The target is the HAD-hydrolase YfnB from Anaerococcus.

Target sequence: MIKAVLIDIDDTIFDFEKCSKNSFLKTLEKFNLKFKEEDFSYFNKVNDILWTKQKLGEINIKEVFIKRDYLMGKYFNIDIEKGLFNDLFVKFLYDEIEMVDGIEDLLLYLSDKYKIFTASNGIFKMQENRLKKSNLDKYFDKIFVSDKIGYEKPDKKFFQKIMDLTKFSNDDLIMIGDSIKSDIIGAKNSKIKSIYFNKEDKKISDKNFTYQVKNLSEIKKIL

Starting minibinder sequence: MLELIKEFQKLIEELKKAPPEEYEKILDQIKDVLKKMSKKSGKEHAQHYLMYYGRAYAILSKKRQ

Here is the predicted structure of the unmutated complex.
């Protein structure tokens, strides 16, 4: 019987695309440019291409930012000082706390029935600040983040440390997350049940998850 | 990666306390740590890198007010 929920933070609680869009809009304002939806679509297309090349080792992260600033300058027909667009974008992005649709309602529902813990890779202080700023911190009994735990998802030791700290067994826990590699495979390796949040409705051939949902509201039918 | 995160956090605390003449030096050290982190590839690491870099610039923005 499930007693507690582990939930990922990035792209499960906070919506990176919505945060990115707001940051992009604020950056355009600093260049006296009007926001259009097609502009953000182009920005995302450029990002997808450049980050894919970086993943494949064809360019490094500096080259991603330099090339992105060049392409955005060309797109808007303006001169952008090298690095300025990216620096403004990341500065604004840091302050963004846009939520995934349905997360507040889900956390309220779960908090009545289960203990709720975060289970995130990253920096504890940053994730804690985002949860506090968004007023979501009240739903969590503990905030577990890899830099404080000492291990990262999908390492079994990450999940074992959480079990040791909470005194729950793997049968007491269910992991909710959007990442097959870190959340779902990590939970499976620790014999913890999981709910894959597949918001893009990707076709997954190797089912390492216990359940799959497209919208967070569907989780109420499982738990 | 966790050792690099510890180094990043140490530099962030130094930046918060630093006098203005040290901002560029500490920011350069932060950039070096983030460069080492970026050798890990993928979209997930890109999101974390952007947030960490943004934190450094947010601190500088507040200190210059």
């Amino acid at each position: 019987m499930i007693k507690a929920v582990l939930i990922d933070i990035d792209d499960t609680i906070f919506d990176f695309e919505k945060c990115s869009k707001n940051s992009f809009l604020k950056t355009l304002e600093k260049f006296n440019l009007k926001f259009k939806e097609e502009d953000f679509s182009y920005f995302n297309k450029v990002n997808d291409i450049l980050w894919t090349k970086q993943k494949l080792g064809e360019i490094n992260i500096k080259e991603v930012f330099i090339k992105r600033d060049y392409l955005m300058g060309k797109y808007f027909n303006i001169d952008i000082e090298k690095g300025l667009f990216n620096d403004l974008f990341v500065k604004f992005l840091y302050d963004e706390i846009e939520m995934v649709d349905g997360i507040e309602d889900l956390l309220l529902y779960l908090s009545d029935k289960y203990k709720i813990f975060t289970a995130s890779n990253g920096i504890f202080k940053m994730q804690e600040n985002r949860l506090k700023k968004s007023n979501l911190d009240k739903y969590f009994d503990k905030i577990f983040v890899s830099d404080k735990i000492g291990y990262e998802k999908p390492d079994k030791k990450f999940f074992q440390k959480i079990m040791d700290l909470t005194k729950f067994s793997n049968d007491d826990l269910i992991m909710i997350g959007d990442s097959i590699k870190s959340d779902i495979i990590g939970a499976k390796n620790s014999k913890i049940k999981s709910i894959y949040f597949n918001k893009e409705d990707k076709k997954i051939s190797d089912k390492n998850f216990t359940y799959q949902v497209k919208n967070l509201s569907e989780i109420k039918k499982i738990l | 990666m966790l050792e690099l995160i510890k180094e990043f956090q140490k530099l962030i605390e130094e930046l918060k306390k630093a006098p203005p003449e040290e901002y560029e030096k500490i920011l350069d050290q932060i950039k070096d740590v983030l460069k080492k982190m970026s050798k890990k590839s993928g979209k997930e690491h890109a999101q974390h890198y952007l947030m960490y870099y943004g934190r450094a610039y947010a601190i500088l923005s507040k200190k210059r007010q």

All structures and binding effects described here are computational predictions, not experimental measurements.

Trial 1 mutates the binder from L to Q at position 50 and outperforms the starting design in silico. In helix 3, L50 rests against target F65 and L93. Glutamine keeps these contacts, adds target V90 and forms a hydrogen bond with target R68. The site probably suits a side chain that can both pack and offer a polar tip. This variant becomes the reference, the best design so far, on which further mutations are made.

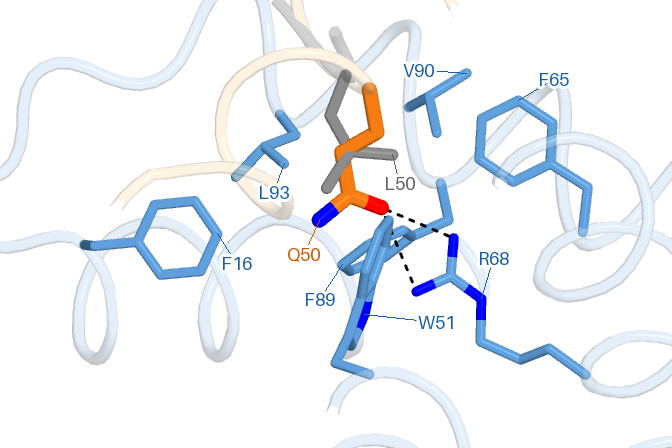
L to Q at position 50 near target F65, R68 and L93, with the old side chain gray, the new one orange and target residues blue. Dashes in these pictures mark polar contacts in a single prediction; the description keeps to bonds found in a majority of the models.

Trial 2, A to P at position 46, underperforms the reference in silico. Either residue lies against target W51, and hydrogen bonds appear elsewhere while binder Y53 loses target V90. The contacts do not clearly explain the decline, although proline may strain the backbone of helix 3.

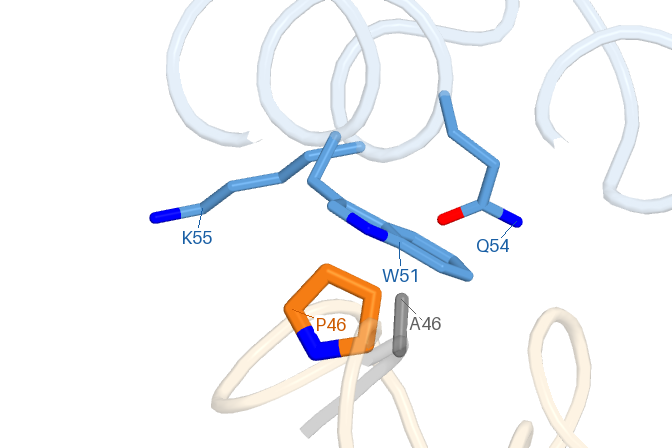
A to P at position 46, beside target W51, Q54 and K55.

With M to V at position 51, trial 3 also underperforms. This helix 3 methionine reaches target L93 and R130, whereas valine keeps L93 and trades R130 for Y94. The shorter side chain may fill the space less well.

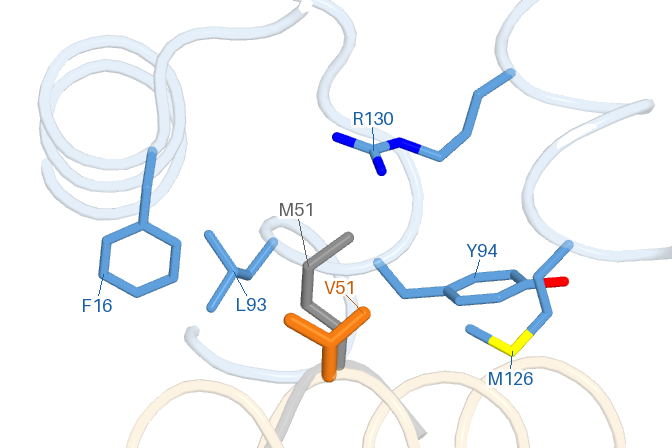
M to V at position 51, with target L93, Y94 and R130.

Trial 4 changes L to H at position 34 and underperforms by a wide margin. L34, in helix 2, makes a nonpolar contact with target I61. The variant cannot be placed reliably on the target, so its contacts are unknown. A polar ring plausibly disturbs either that contact or the binder's own helix packing.

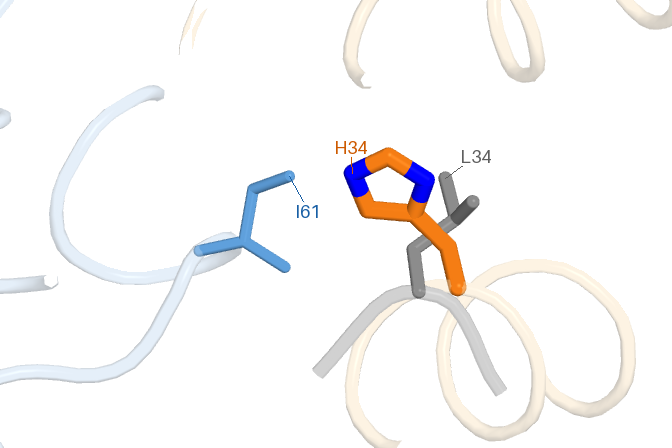
L to H at position 34, next to target I61.

In trial 5, Y to F at position 53 heavily underperforms in silico. Y53 extends from helix 3 onto target F65 and V90, and the variant yields no dependable binding arrangement. Only a hydroxyl is removed, and it has no modelled hydrogen bond to the target, so the contacts leave this large effect unexplained.

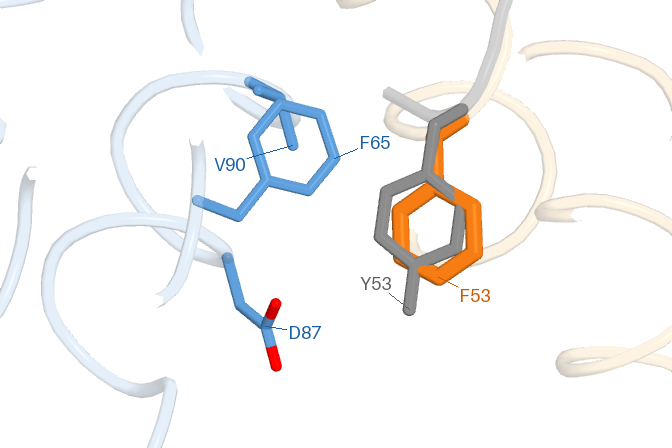
Y to F at position 53, with target F65, D87 and V90.

Trial 6 combines K to G at position 43, Q to S at position 50 and A to P at position 58, and greatly underperforms. In the reference, loop residue K43 grazes target K55, Q50 bonds to target R68, and A58 sits against target Y94. The variant's placement is uncertain. Proline within helix 3 could break the backbone hydrogen bonding, and serine may be too short for R68, but the effects are not separated.

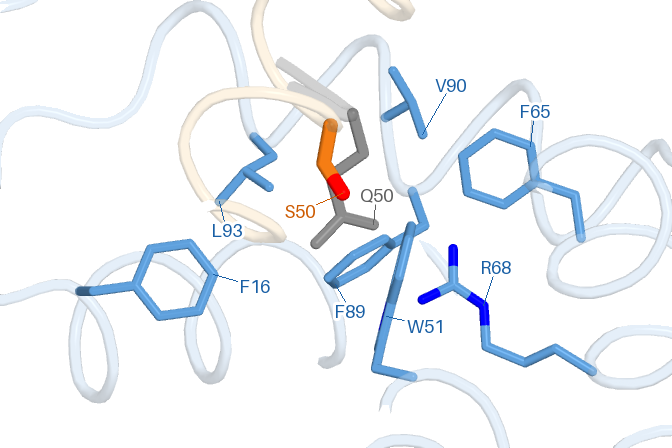
Q to S at position 50, among target F65, R68, V90 and L93.

Trial 7, G to L at position 54, likewise underperforms severely. This helix 3 glycine just skims target V90, K91 and Y94, and no trustworthy complex emerges with leucine. The slight contact probably reflects a close approach of the helix, with little room for a bulky side chain.

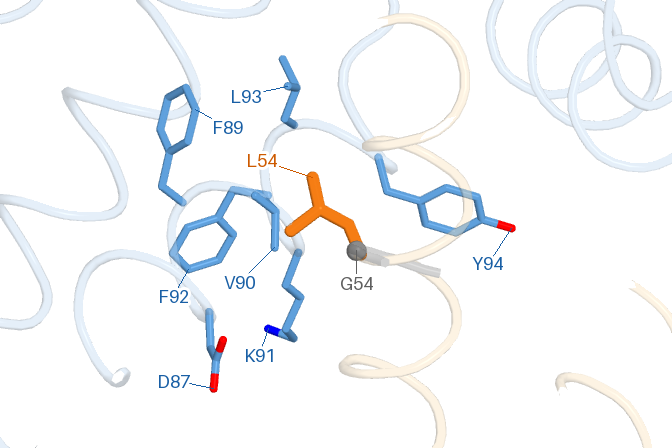
G to L at position 54, overlaid on the reference pose, with target V90, K91 and Y94.

Trial 8 introduces Y to M at position 57 and outperforms the reference by a wide margin in silico. Both residues contact target D87 and K91 from helix 3, but methionine also reaches target V90, which binder Y53 gives up. Elsewhere, binder Q47 regains a hydrogen bond to target D11 that was lost in trial 1. A flexible nonpolar chain may fit this surface better than a large ring. M57 is carried forward.

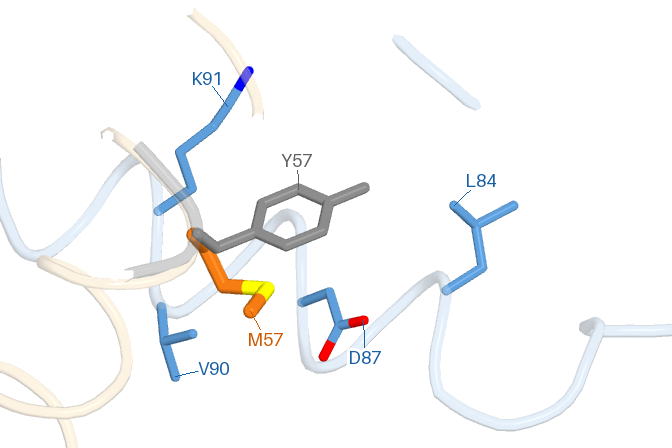
Y to M at position 57, facing target D87, V90 and K91.

In trial 9, K to Q at position 35 outperforms the updated reference. The helix 2 lysine leans on target N60. Glutamine retains that contact, adds target I61, and forms hydrogen bonds with target Q54 and the I61 backbone. Its neutral amide can both donate and accept, which appears to suit this polar edge, even though binder Q47 and H48 lose their bonds to target D11 and D10. Q35 joins the reference.

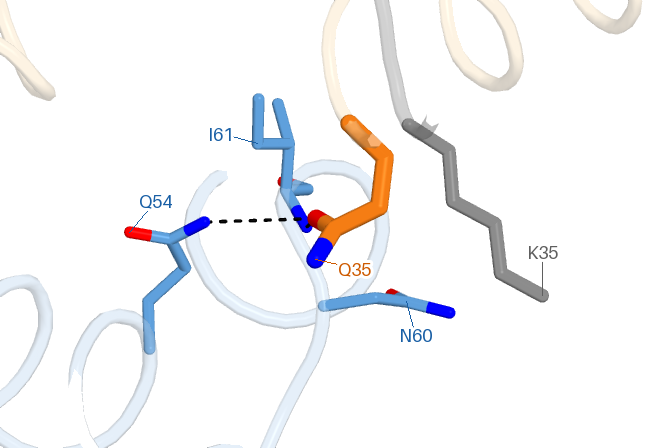
K to Q at position 35, with target Q54, N60 and I61.

Trial 10 makes Q to T at position 35, M to I at position 51 and R to A at position 55, and performs on a par with the reference. T35 keeps the bond to the target I61 backbone but loses target Q54. I51 holds target F16 and L93 and adds Y94. In helix 3, A55 gives up target M126 but removes a positive charge near target K125. Gains and losses may cancel, and the reference is unchanged.

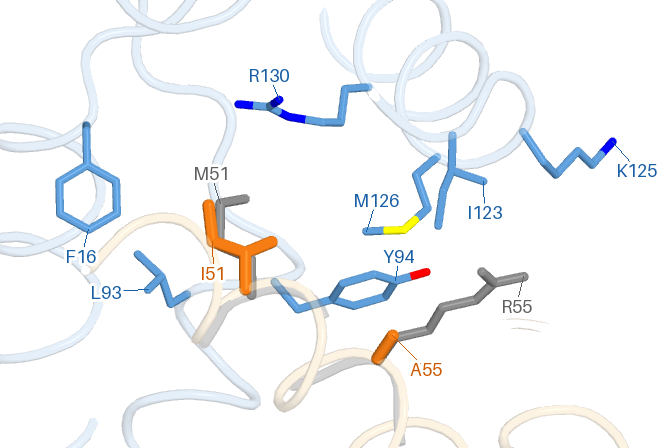
M to I at position 51 and R to A at position 55, with target L93, Y94, K125 and M126.

M to I at position 57, in trial 11, makes little difference in silico. In this comparison both side chains touch target D87 and K91, suggesting that either medium-sized nonpolar residue can serve. M57 stays.

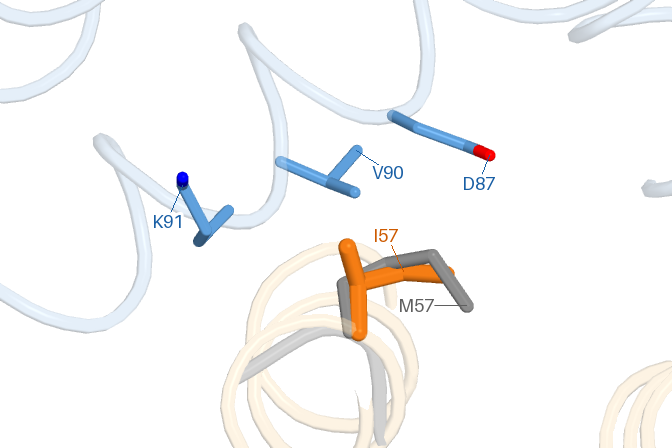
M to I at position 57, beside target D87, V90 and K91.

Trial 12, I to L at position 5, roughly matches the reference. Both isomers meet target I123 from helix 1, consistent with a hydrophobic contact that tolerates either shape. A hydrogen bond gained between binder Q9 and target D147 brings no evident advantage, and I5 is retained.

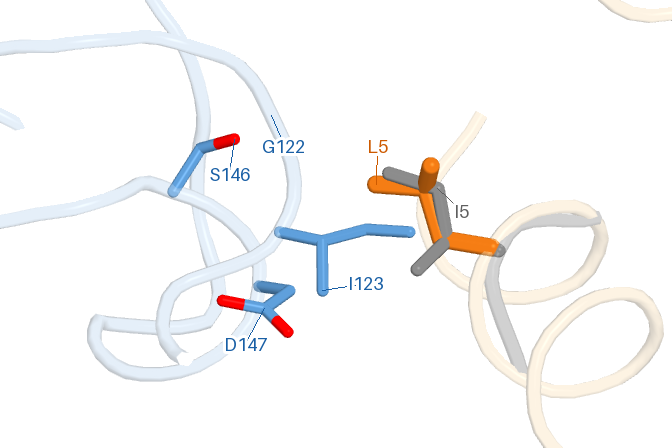
I to L at position 5, near target I123 and D147.

Trial 13 combines Q to E at position 9, K to L at position 31 and K to G at position 43, and outperforms in silico. Position 9 in helix 1 still contacts target I123, and position 31 in helix 2 still contacts target K62 and F65, while G43 only brushes target K55. Removing binder lysines beside target lysines may ease repulsion, and leucine may better suit the F65 ring. No single mutation can be credited, and all three enter the reference.

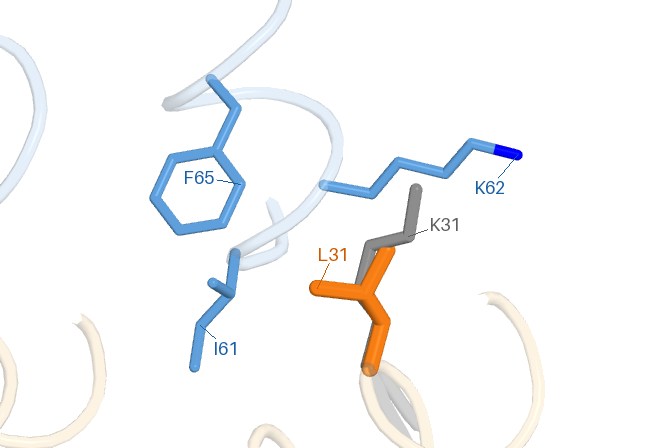
K to L at position 31, with target I61, K62 and F65.

With Q to S at position 50, M to Y at position 51 and Y to L at position 52, trial 14 underperforms. Along helix 3, S50 loses the hydrogen bond to target R68 and close packing with target W51, F65 and L93. Y51 gains target Y94 and a hydrogen bond to target R130, while L52 preserves contact with target I123 and M126. The losses at position 50 may outweigh the gains, though the serine is never tested alone.

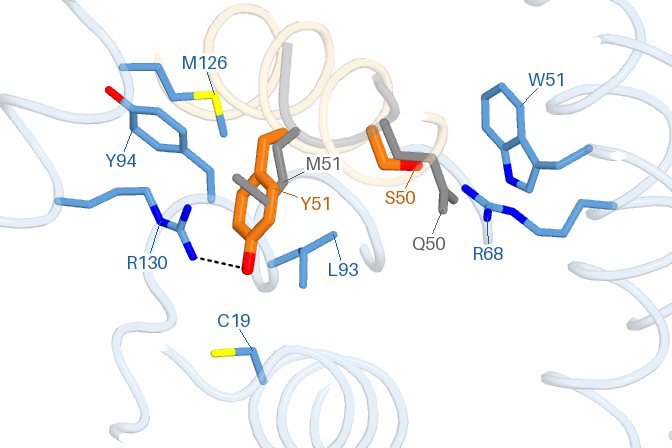
M to Y at position 51 and Q to S at position 50, with target R68, L93, Y94 and R130.

Trial 15 changes Y to M at position 53 and comes out about level with the reference in silico. Methionine keeps target F65 and adds V90, but is not adopted. Neither the ring nor the hydroxyl seems essential here, so the phenylalanine result of trial 5 remains unexplained.

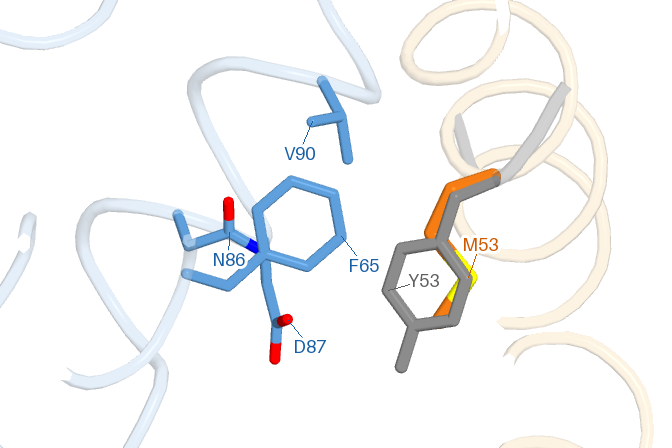
Y to M at position 53, near target F65 and V90.

The best design overall is that of trial 13, which far outperforms the starting design in silico. It differs from the start in carrying E9, L31, Q35, G43, Q50 and M57.

Final sequence: MLELIKEFEKLIEELKKAPPEEYEKILDQILDVLQKMSKKSGGEHAQHYQMYYGRAMAILSKKRQ

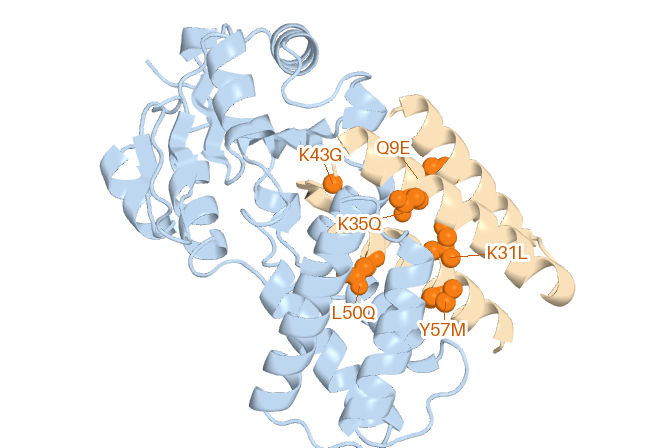
The final complex, with the target pale blue, the binder pale orange and side chains that differ from the start as orange spheres.

Against YfnB, the predictions favor an interface carried by binder helix 3. Position 50 does best with glutamine, which packs among target W51, F65 and L93 while bonding to R68. Position 51 suits methionine against target F16, L93 and R130, with isoleucine tolerated in combination. Position 57 favors methionine or isoleucine over tyrosine beside target D87 and K91, and position 53 accepts tyrosine or methionine against target F65.

The other helices support this modelled interface. Helix 2 favors leucine at position 34 and glutamine at position 35, the latter bonding to target Q54 and the I61 backbone. Helix 1 covers target I123 with isoleucine or leucine at position 5. Binder E9, L31 and G43, which lower the net positive charge, are favored as a set.

The predictions argue most strongly against histidine at binder position 34, phenylalanine at 53 and a bulky residue such as leucine at 54. They also disfavor proline at 46 and valine at 51 and, on the evidence of combined mutations only, serine at 50 and proline at 58.